# A nanobody against ribosomal protein bL21, substitution by substitution

Let us begin with the surface that the binder covered: a patch of strands and loops where hydrophobic side chains lay among acidic ones. It belonged to our target, the large ribosomal subunit protein bL21 from Ureaplasma parvum serovar 3.

Here is the target: MFAIFQTGGKQYKVQQGEKIYVEKLDLEVGSKISFDQVIMVEGSVGTPFVKNAVVNATVIKQGKQKKINIIKFKSKKHHLKRQGHRQPYTQLVIDSISVK

And here is the starting binder, a nanobody of 125 residues: QVQLVESGGGLVQAGGSLRLSCAASGFTDSIDAMAWFRRAPGKEREFVAAIFLRQNVKYYADSVKGRFTISRDHAKNTVSLQMNSLRPEDTAVYYCAARRRRLGRLPKPSSYDYWGQGTRVTVSA

This is the structural model for those sequences.
Amino acid sequence: MFAIFQTGGKQYKVQQGEKIYVEKLDLEVGSKISFDQVIMVEGSVGTPFVKNAVVNATVIKQGKQKKINIIKFKSKKHHLKRQGHRQPYTQLVIDSISVK
Amino acid sequence: QVQLVESGGGLVQAGGSLRLSCAASGFTDSIDAMAWFRRAPGKEREFVAAIFLRQNVKYYADSVKGRFTISRDHAKNTVSLQMNSLRPEDTAVYYCAARRRRLGRLPKPSSYDYWGQGTRVTVSA
Repeated sequence: MFAIFQTGGKQYKVQQGEKIYVEKLDLEVGSKISFDQVIMVEGSVGTPFVKNAVVNATVIKQGKQKKINIIKFKSKKHHLKRQGHRQPYTQLVIDSISVK
Repeated sequence: QVQLVESGGGLVQAGGSLRLSCAASGFTDSIDAMAWFRRAPGKEREFVAAIFLRQNVKYYADSVKGRFTISRDHAKNTVSLQMNSLRPEDTAVYYCAARRRRLGRLPKPSSYDYWGQGTRVTVSA
């Protein structure tokens, strides 16, 4: 059974036991969290969300993505500026998908 | 400048249900999370539940998980706590709290900038 849920403006298709990466949540590893903006559960489509559907997850890692280069420009004068940037993330494992 | 007003407290028998509400007003655009805490007689303030407002991510204390549900009505700028299967040990004054964007632990009271005055919940045996 799979579900599609929304968090932080992004959608995730998940099954129980799956590991996913989401925008950083300031929680300790081991924290158990819930998502209730479930767009679809196998066999049911929400309007906009499936009523009484919940995706439960556990935080398993806090980290940062690989470094990327960002180029910035300043007004009035063109300056090429190179910066390193790593996007923080939270890795979750999907514990269960519940529909009542 | 954020004001929080709780409502929905009262007396209820064990096994019963109660729904608390927290209305937020003022300059709320900078609030990234809202939470419920409670203080039982003779005890320190205890974390109950929190919601990350933008991400709609919910986090619960172990003692209430499966029984309590935190939710948000964005249109009304209200956060609610549905409390089911209430027990006498849930008796406390319940406080709504809100924090601005910053790094900090969600269950720590010191992470929250704004507090309501509290609403009393009594669960009789």

I will number residues sequentially along each chain, without an antibody numbering scheme. Every structure and outcome here came from computational prediction, and none from an assay. A script made each variant from the best design so far, which I will call the baseline.

## K58R

We started in the binder's CDR2 loop, where Lys58 became arginine. The lysine had a backbone hydrogen bond with target Ser34 and lay against target Asp36, forming a salt bridge.

Predicted binding to the target under K58R was preserved, and the baseline stayed. Arg58 kept only the backbone bond, which suggested that the salt bridge had brought little net benefit.

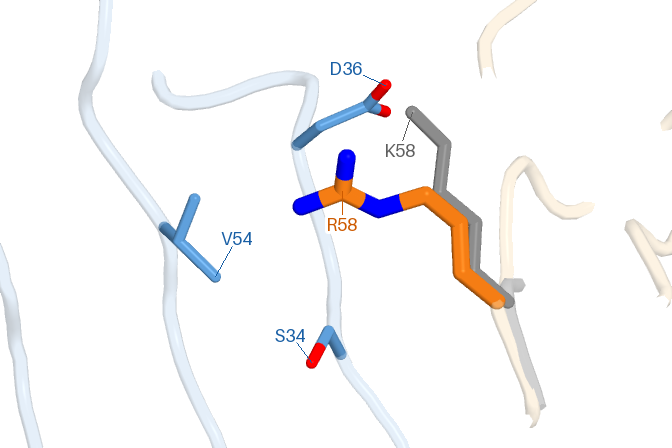
K58R beside target Ser34 and Asp36, with the old side chain in gray, the new one in orange and target residues in blue. In every panel, a dashed line is a polar contact in that particular model; the text counts only contacts that most of the models share.

## Y59P

Next door, proline replaced the binder's Tyr59, which had rested on target Leu27, Ser31 and Ile33.

Under Y59P, computed affinity went down, and the tyrosine stayed. Proline still reached Leu27 and Ile33 but lost Ser31. It may have covered the surface less well than an aromatic ring, or strained the backbone.

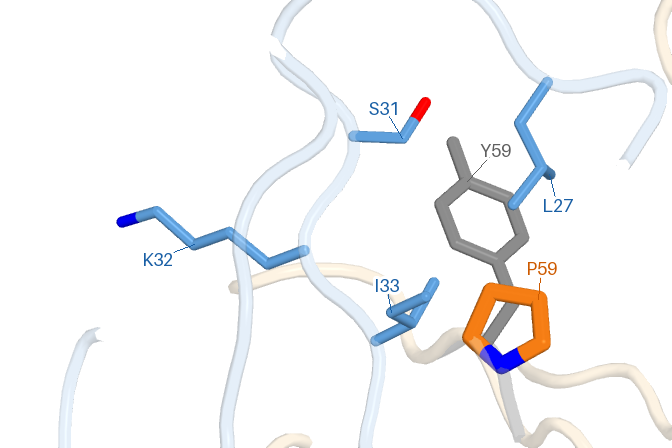
Y59P with target Leu27, Ser31, Lys32 and Ile33.

## R105L

Over in CDR3, leucine replaced Arg105, which had leaned on target Glu28 and formed a salt bridge with it.

The R105L variant's predicted affinity increased, and it became the baseline. Leu105 lay against target Leu27 as well as Glu28. Nearby, binder Arg102 gained a hydrogen bond to the backbone of target Lys24, and binder Leu106 gained a backbone bond with target Asp26. A compact hydrophobic side chain probably let CDR3 settle more snugly on this target loop.

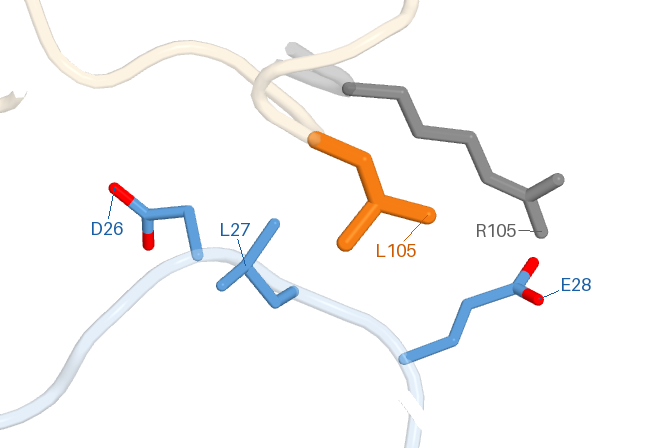
R105L with target Asp26, Leu27 and Glu28.

## R54K, V57T and Y59E

Three CDR2 substitutions came together here. Arg54 had a salt bridge with target Glu23, Val57 sat against target Leu25, Ile33 and Phe35, and Tyr59 covered target Leu27, Ser31, Lys32 and Ile33.

For this binder, the trio was predicted to hinder binding severely, and it was dropped. The nanobody could not be placed reliably, so I have no new contacts to describe. Putting polar and charged groups against hydrophobic residues was a plausible cause, but no single substitution could be blamed.

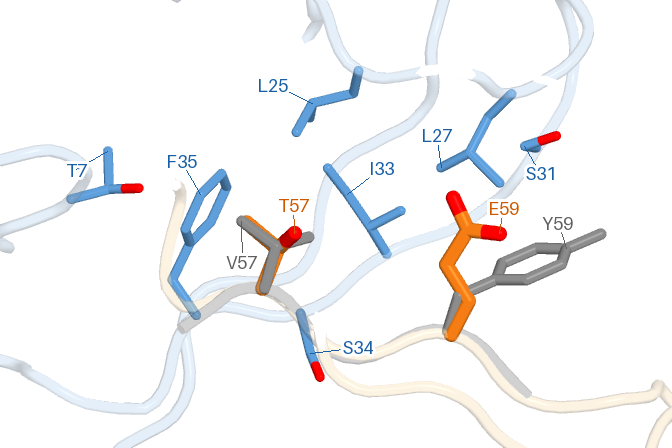
Y59E and V57T laid onto the earlier design's pose, near target Leu25, Leu27, Ile33 and Phe35.

## R54S

This variant changed only the binder's Arg54, the partner of target Glu23, to serine.

Modelled binding under R54S was impaired, so the arginine remained. Ser54 merely grazed target Gly8. A short, neutral side chain could not replace the salt bridge, which likely explained the loss.

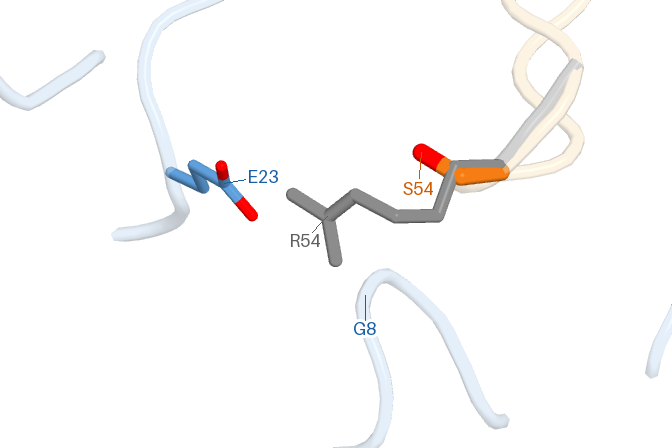
R54S with target Gly8 and Glu23.

## N56G, K58L and R100V

In CDR2, Asn56 had hydrogen-bonded to target Asp36 and touched target Gln37, while Lys58 had its backbone bond with target Ser34 and its salt bridge with Asp36. Arg100, in CDR3, had no lasting target contact.

Under these substitutions, predicted affinity went up, and all three entered the baseline alongside R105L. Gly56 bonded backbone to backbone with Asp36, perhaps helped by glycine's flexibility. Leu58 kept the Ser34 bond and rested against Asp36. Val100 found no steady partner, and binder Tyr59 lost touch with target Ile33. This variant alone could not divide the credit.

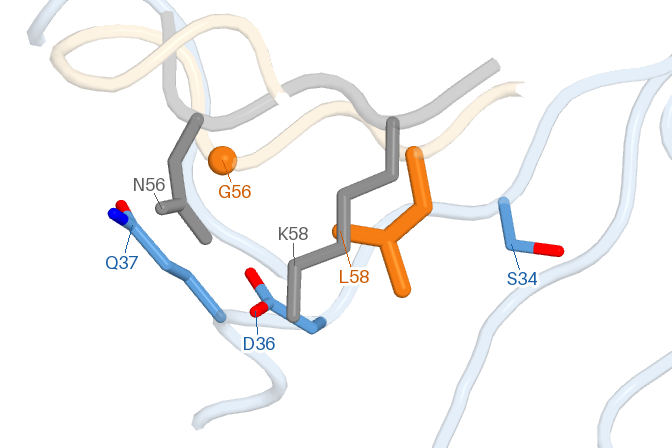
K58L and N56G with target Ser34, Asp36 and Gln37.

## L58Y

Tyrosine then replaced the binder's Leu58, which had bonded to the backbone of target Ser34 and lain against target Asp36.

The L58Y variant's computed affinity decreased, and leucine stayed. Yet Tyr58 kept those contacts and added a hydrogen bond to Asp36, while binder Tyr59 regained target Ile33. The contacts did not explain this result.

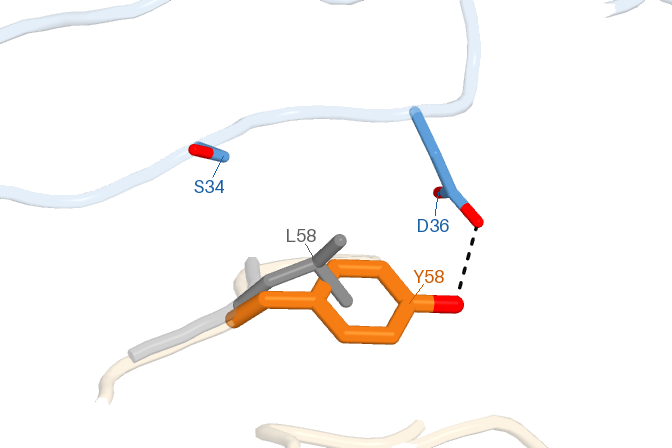
L58Y with target Ser34 and Asp36.

## L58K

What about returning the same Leu58, beside target Ser34 and Asp36, to its original lysine?

For this binder, L58K hindered predicted binding greatly and was discarded. Lys58 kept the leucine's contacts and restored the salt bridge with Asp36. Because this substitution came alone, it showed that leucine mattered in this baseline. Perhaps the ion pair could not repay the cost of stripping water from the charges.

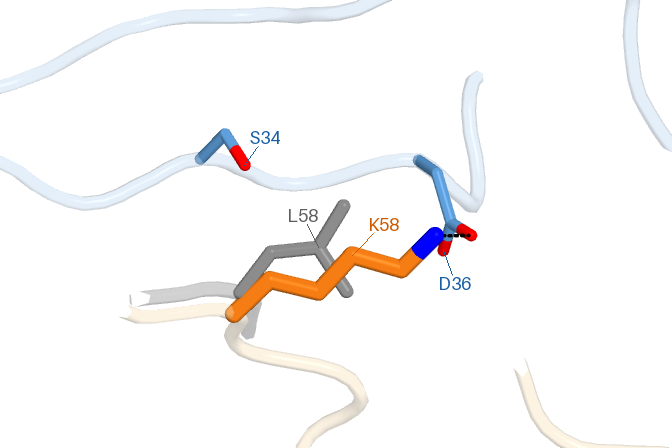
L58K with target Ser34 and Asp36.

## G56N, L58K and L105R

Here three binder positions reverted to their starting residues. Gly56 had bonded to the backbone of target Asp36, Leu58 had met target Ser34 and Asp36, and Leu105 had lain along target Asp26, Leu27 and Glu28.

Predicted binding under these reversions was strongly impaired, and the baseline stood. Asn56 again met target Asp36 and Gln37, and the salt bridges of Lys58 and Arg105 returned. Binder Gln55 and Tyr59 regained target Leu25 and Ile33, respectively, while binder Pro107 lost target Leu27. L58K alone had caused a large drop, so the share of the other two remained unclear.

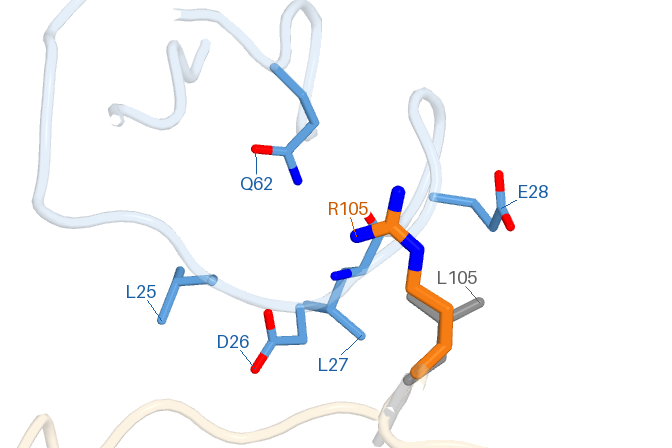
L105R with target Asp26, Leu27 and Glu28.

## D29S, K108R and S110E

These substitutions involved Asp29 in CDR1, and Lys108 and Ser110 in CDR3. None had touched the target consistently.

Under the three together, expected affinity held steady, and they were not carried forward. Arg108 only brushed target Glu28, and the other two made no stable contact. They probably sat too far out to matter much.

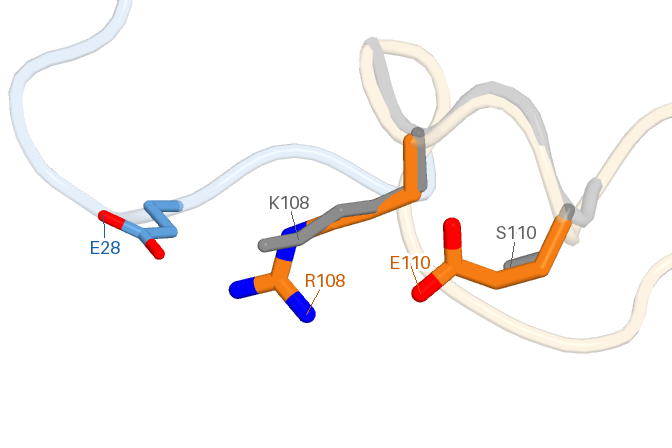
K108R and S110E with target Glu28.

## Y59W, R102K and L106M

The binder's Tyr59 had covered target Leu27, Ser31 and Lys32. In CDR3, Arg102 had bonded to the backbone of target Lys24 and formed a salt bridge with target Asp26, while Leu106 had a backbone bond with Asp26 and leaned on Leu27.

This variant's modelled affinity decreased, and it was set aside. Trp59 traded Lys32 for target Ile33, and Lys102 scarcely reached Asp26. Met106 kept Leu27 but lost its backbone bond, and binder Pro107 slipped off Leu27. A looser CDR3 seemed a likely cause, though the bulkier tryptophan may also have contributed.

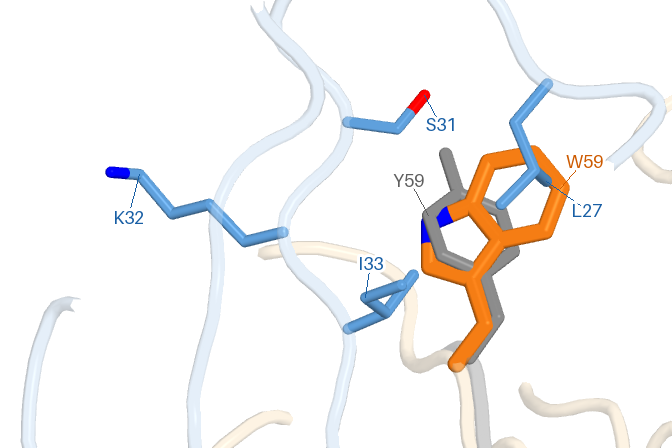
Y59W with target Leu27, Ser31, Lys32 and Ile33.

## D29S

Now D29S came alone, at a CDR1 residue with no regular partner on the target.

For this binder, D29S was predicted to be binding-neutral, and the baseline stayed. Ser29 found no partner either, so losing the charge presumably changed little at the interface.

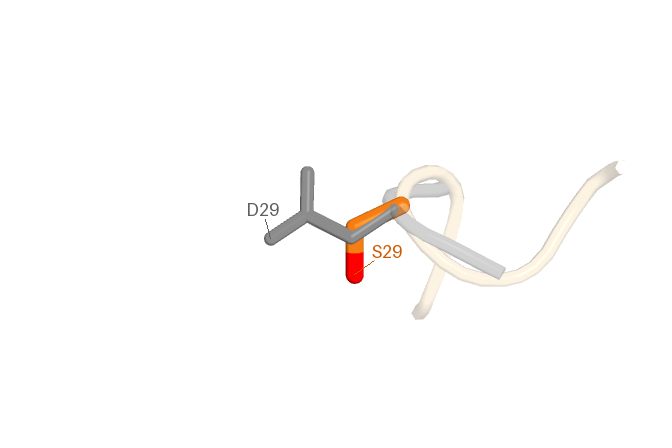
D29S, with no target residue close enough to be drawn.

## L103R

In CDR3, arginine replaced Leu103, which had made no persistent contact with the target.

Computed binding under L103R was preserved, and the substitution was not adopted. Arg103 did not engage the target either. Apparently, extra positive charge offered little without an acidic partner in reach.

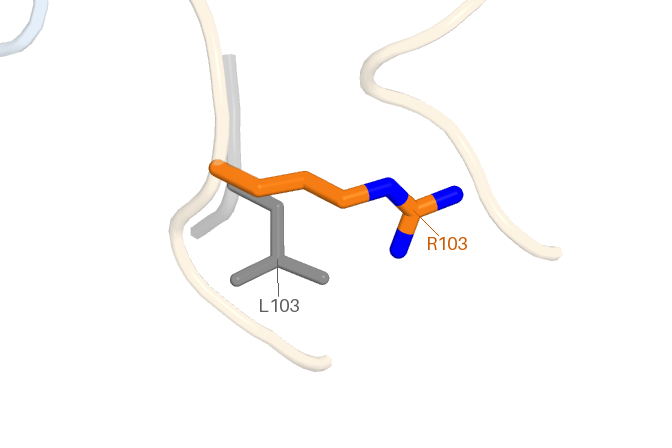
L103R, with no target residue near enough to show.

## R54T

Back in CDR2, threonine replaced Arg54, which had still been paired with target Glu23.

Under R54T, predicted affinity went down, and arginine was retained. Thr54 made only glancing contact with target Gln37. As with serine, the missing salt bridge was the likely reason.

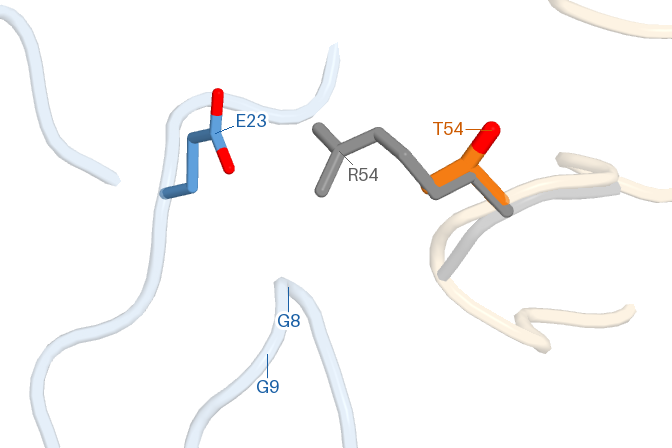
R54T with target Gly8, Gly9 and Glu23.

## S110E

This variant put glutamate in place of Ser110, a CDR3 residue without a steady hold on the target.

The S110E variant's expected affinity was maintained, leaving the baseline unchanged. Glu110 also formed no lasting contact, which probably explained why its charge was tolerated despite the acidic site.

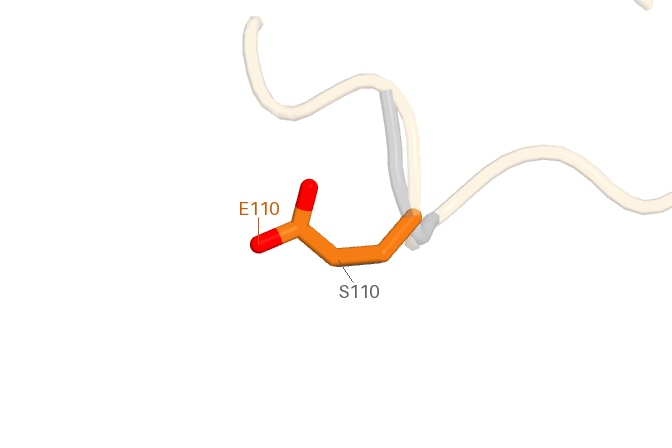
S110E, with no target residue within drawing distance.

## G56L, L58R and R102K

The binder's Gly56 and Leu58 had backbone bonds with target Asp36 and Ser34, respectively, and Leu58 also leaned on Asp36. Binder Arg102 had held target Lys24 and Asp26.

For this binder, the combination was predicted to hinder binding sharply, and it was dropped. Leu56 touched target Gln37 but lost the backbone bond. Arg58 added a salt bridge with Asp36, while Lys102 had no steady target contact. Both loops may have suffered, but the individual effects could not be separated.

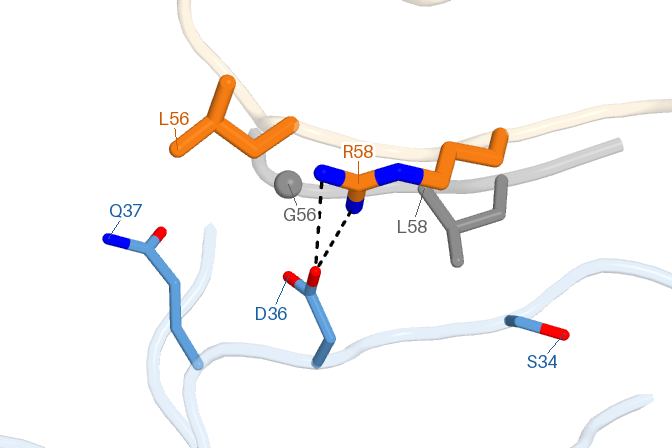
L58R and G56L with target Ser34, Asp36 and Gln37.

## Y59H

Histidine replaced the binder's Tyr59, which had lain over target Leu27, Ser31 and Lys32.

Predicted binding under Y59H was preserved, and the baseline kept tyrosine. His59 still rested on Leu27 and Ser31, and it hydrogen-bonded to the backbone of Lys32. A smaller flat ring with a polar edge seemed able to do much the same job.

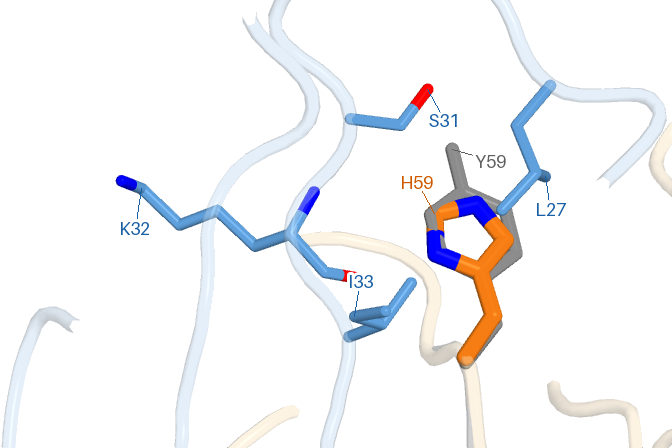
Y59H with target Leu27, Ser31, Lys32 and Ile33.

## The resulting design: N56G, K58L, R100V and R105L

The best design overall carried these four substitutions. It was predicted to bind far better than the starting nanobody, and its interface was modelled with confidence.

Here is its sequence: QVQLVESGGGLVQAGGSLRLSCAASGFTDSIDAMAWFRRAPGKEREFVAAIFLRQGVLYYADSVKGRFTISRDHAKNTVSLQMNSLRPEDTAVYYCAARVRRLGLLPKPSSYDYWGQGTRVTVSA

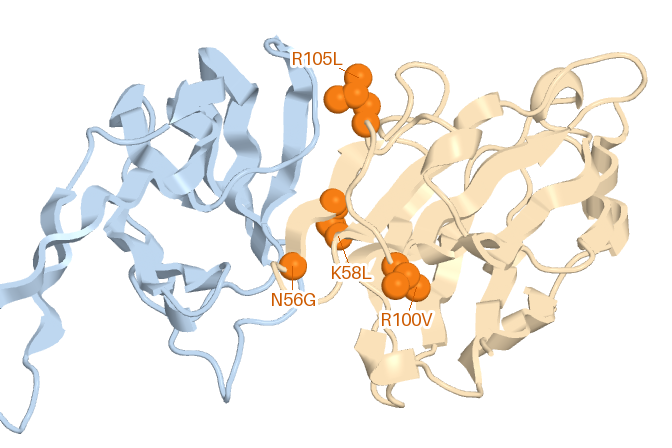
The whole final complex, with the target in pale blue, the binder in pale orange and the side chains that differ from the start as orange spheres.

So what did this target want from a binder? In CDR2, the predictions favored arginine at 54, reaching target Glu23, and leucine at 58, lying against target Asp36 while its backbone paired with target Ser34. At 59 they favored a modest aromatic ring, tyrosine or histidine, over target Leu27. Binder Gly56 bonded to the target backbone, and binder Val57 covered target Leu25, Ile33 and Phe35, although neither position was changed alone.

In CDR3, the predictions favored leucine over arginine at 105, where it joined binder Leu106 and Pro107 around target Leu27. Binder Arg99 and Arg102 formed salt bridges with target Asp26, but their separate worth was not tested. The substitutions tried at binder positions 29, 103, 108 and 110 made little difference.

The predictions argued against short polar residues at 54, lysine or tyrosine at 58 and proline at 59. With less certainty, they also disfavored polar or charged replacements over the hydrophobic patch beneath 57 and 59, and lysine at 102. Above all, they did not favor matching every acidic residue with a positive charge: arginine suited target Glu23, but beside target Glu28 and Asp36, leucine was predicted to bind better.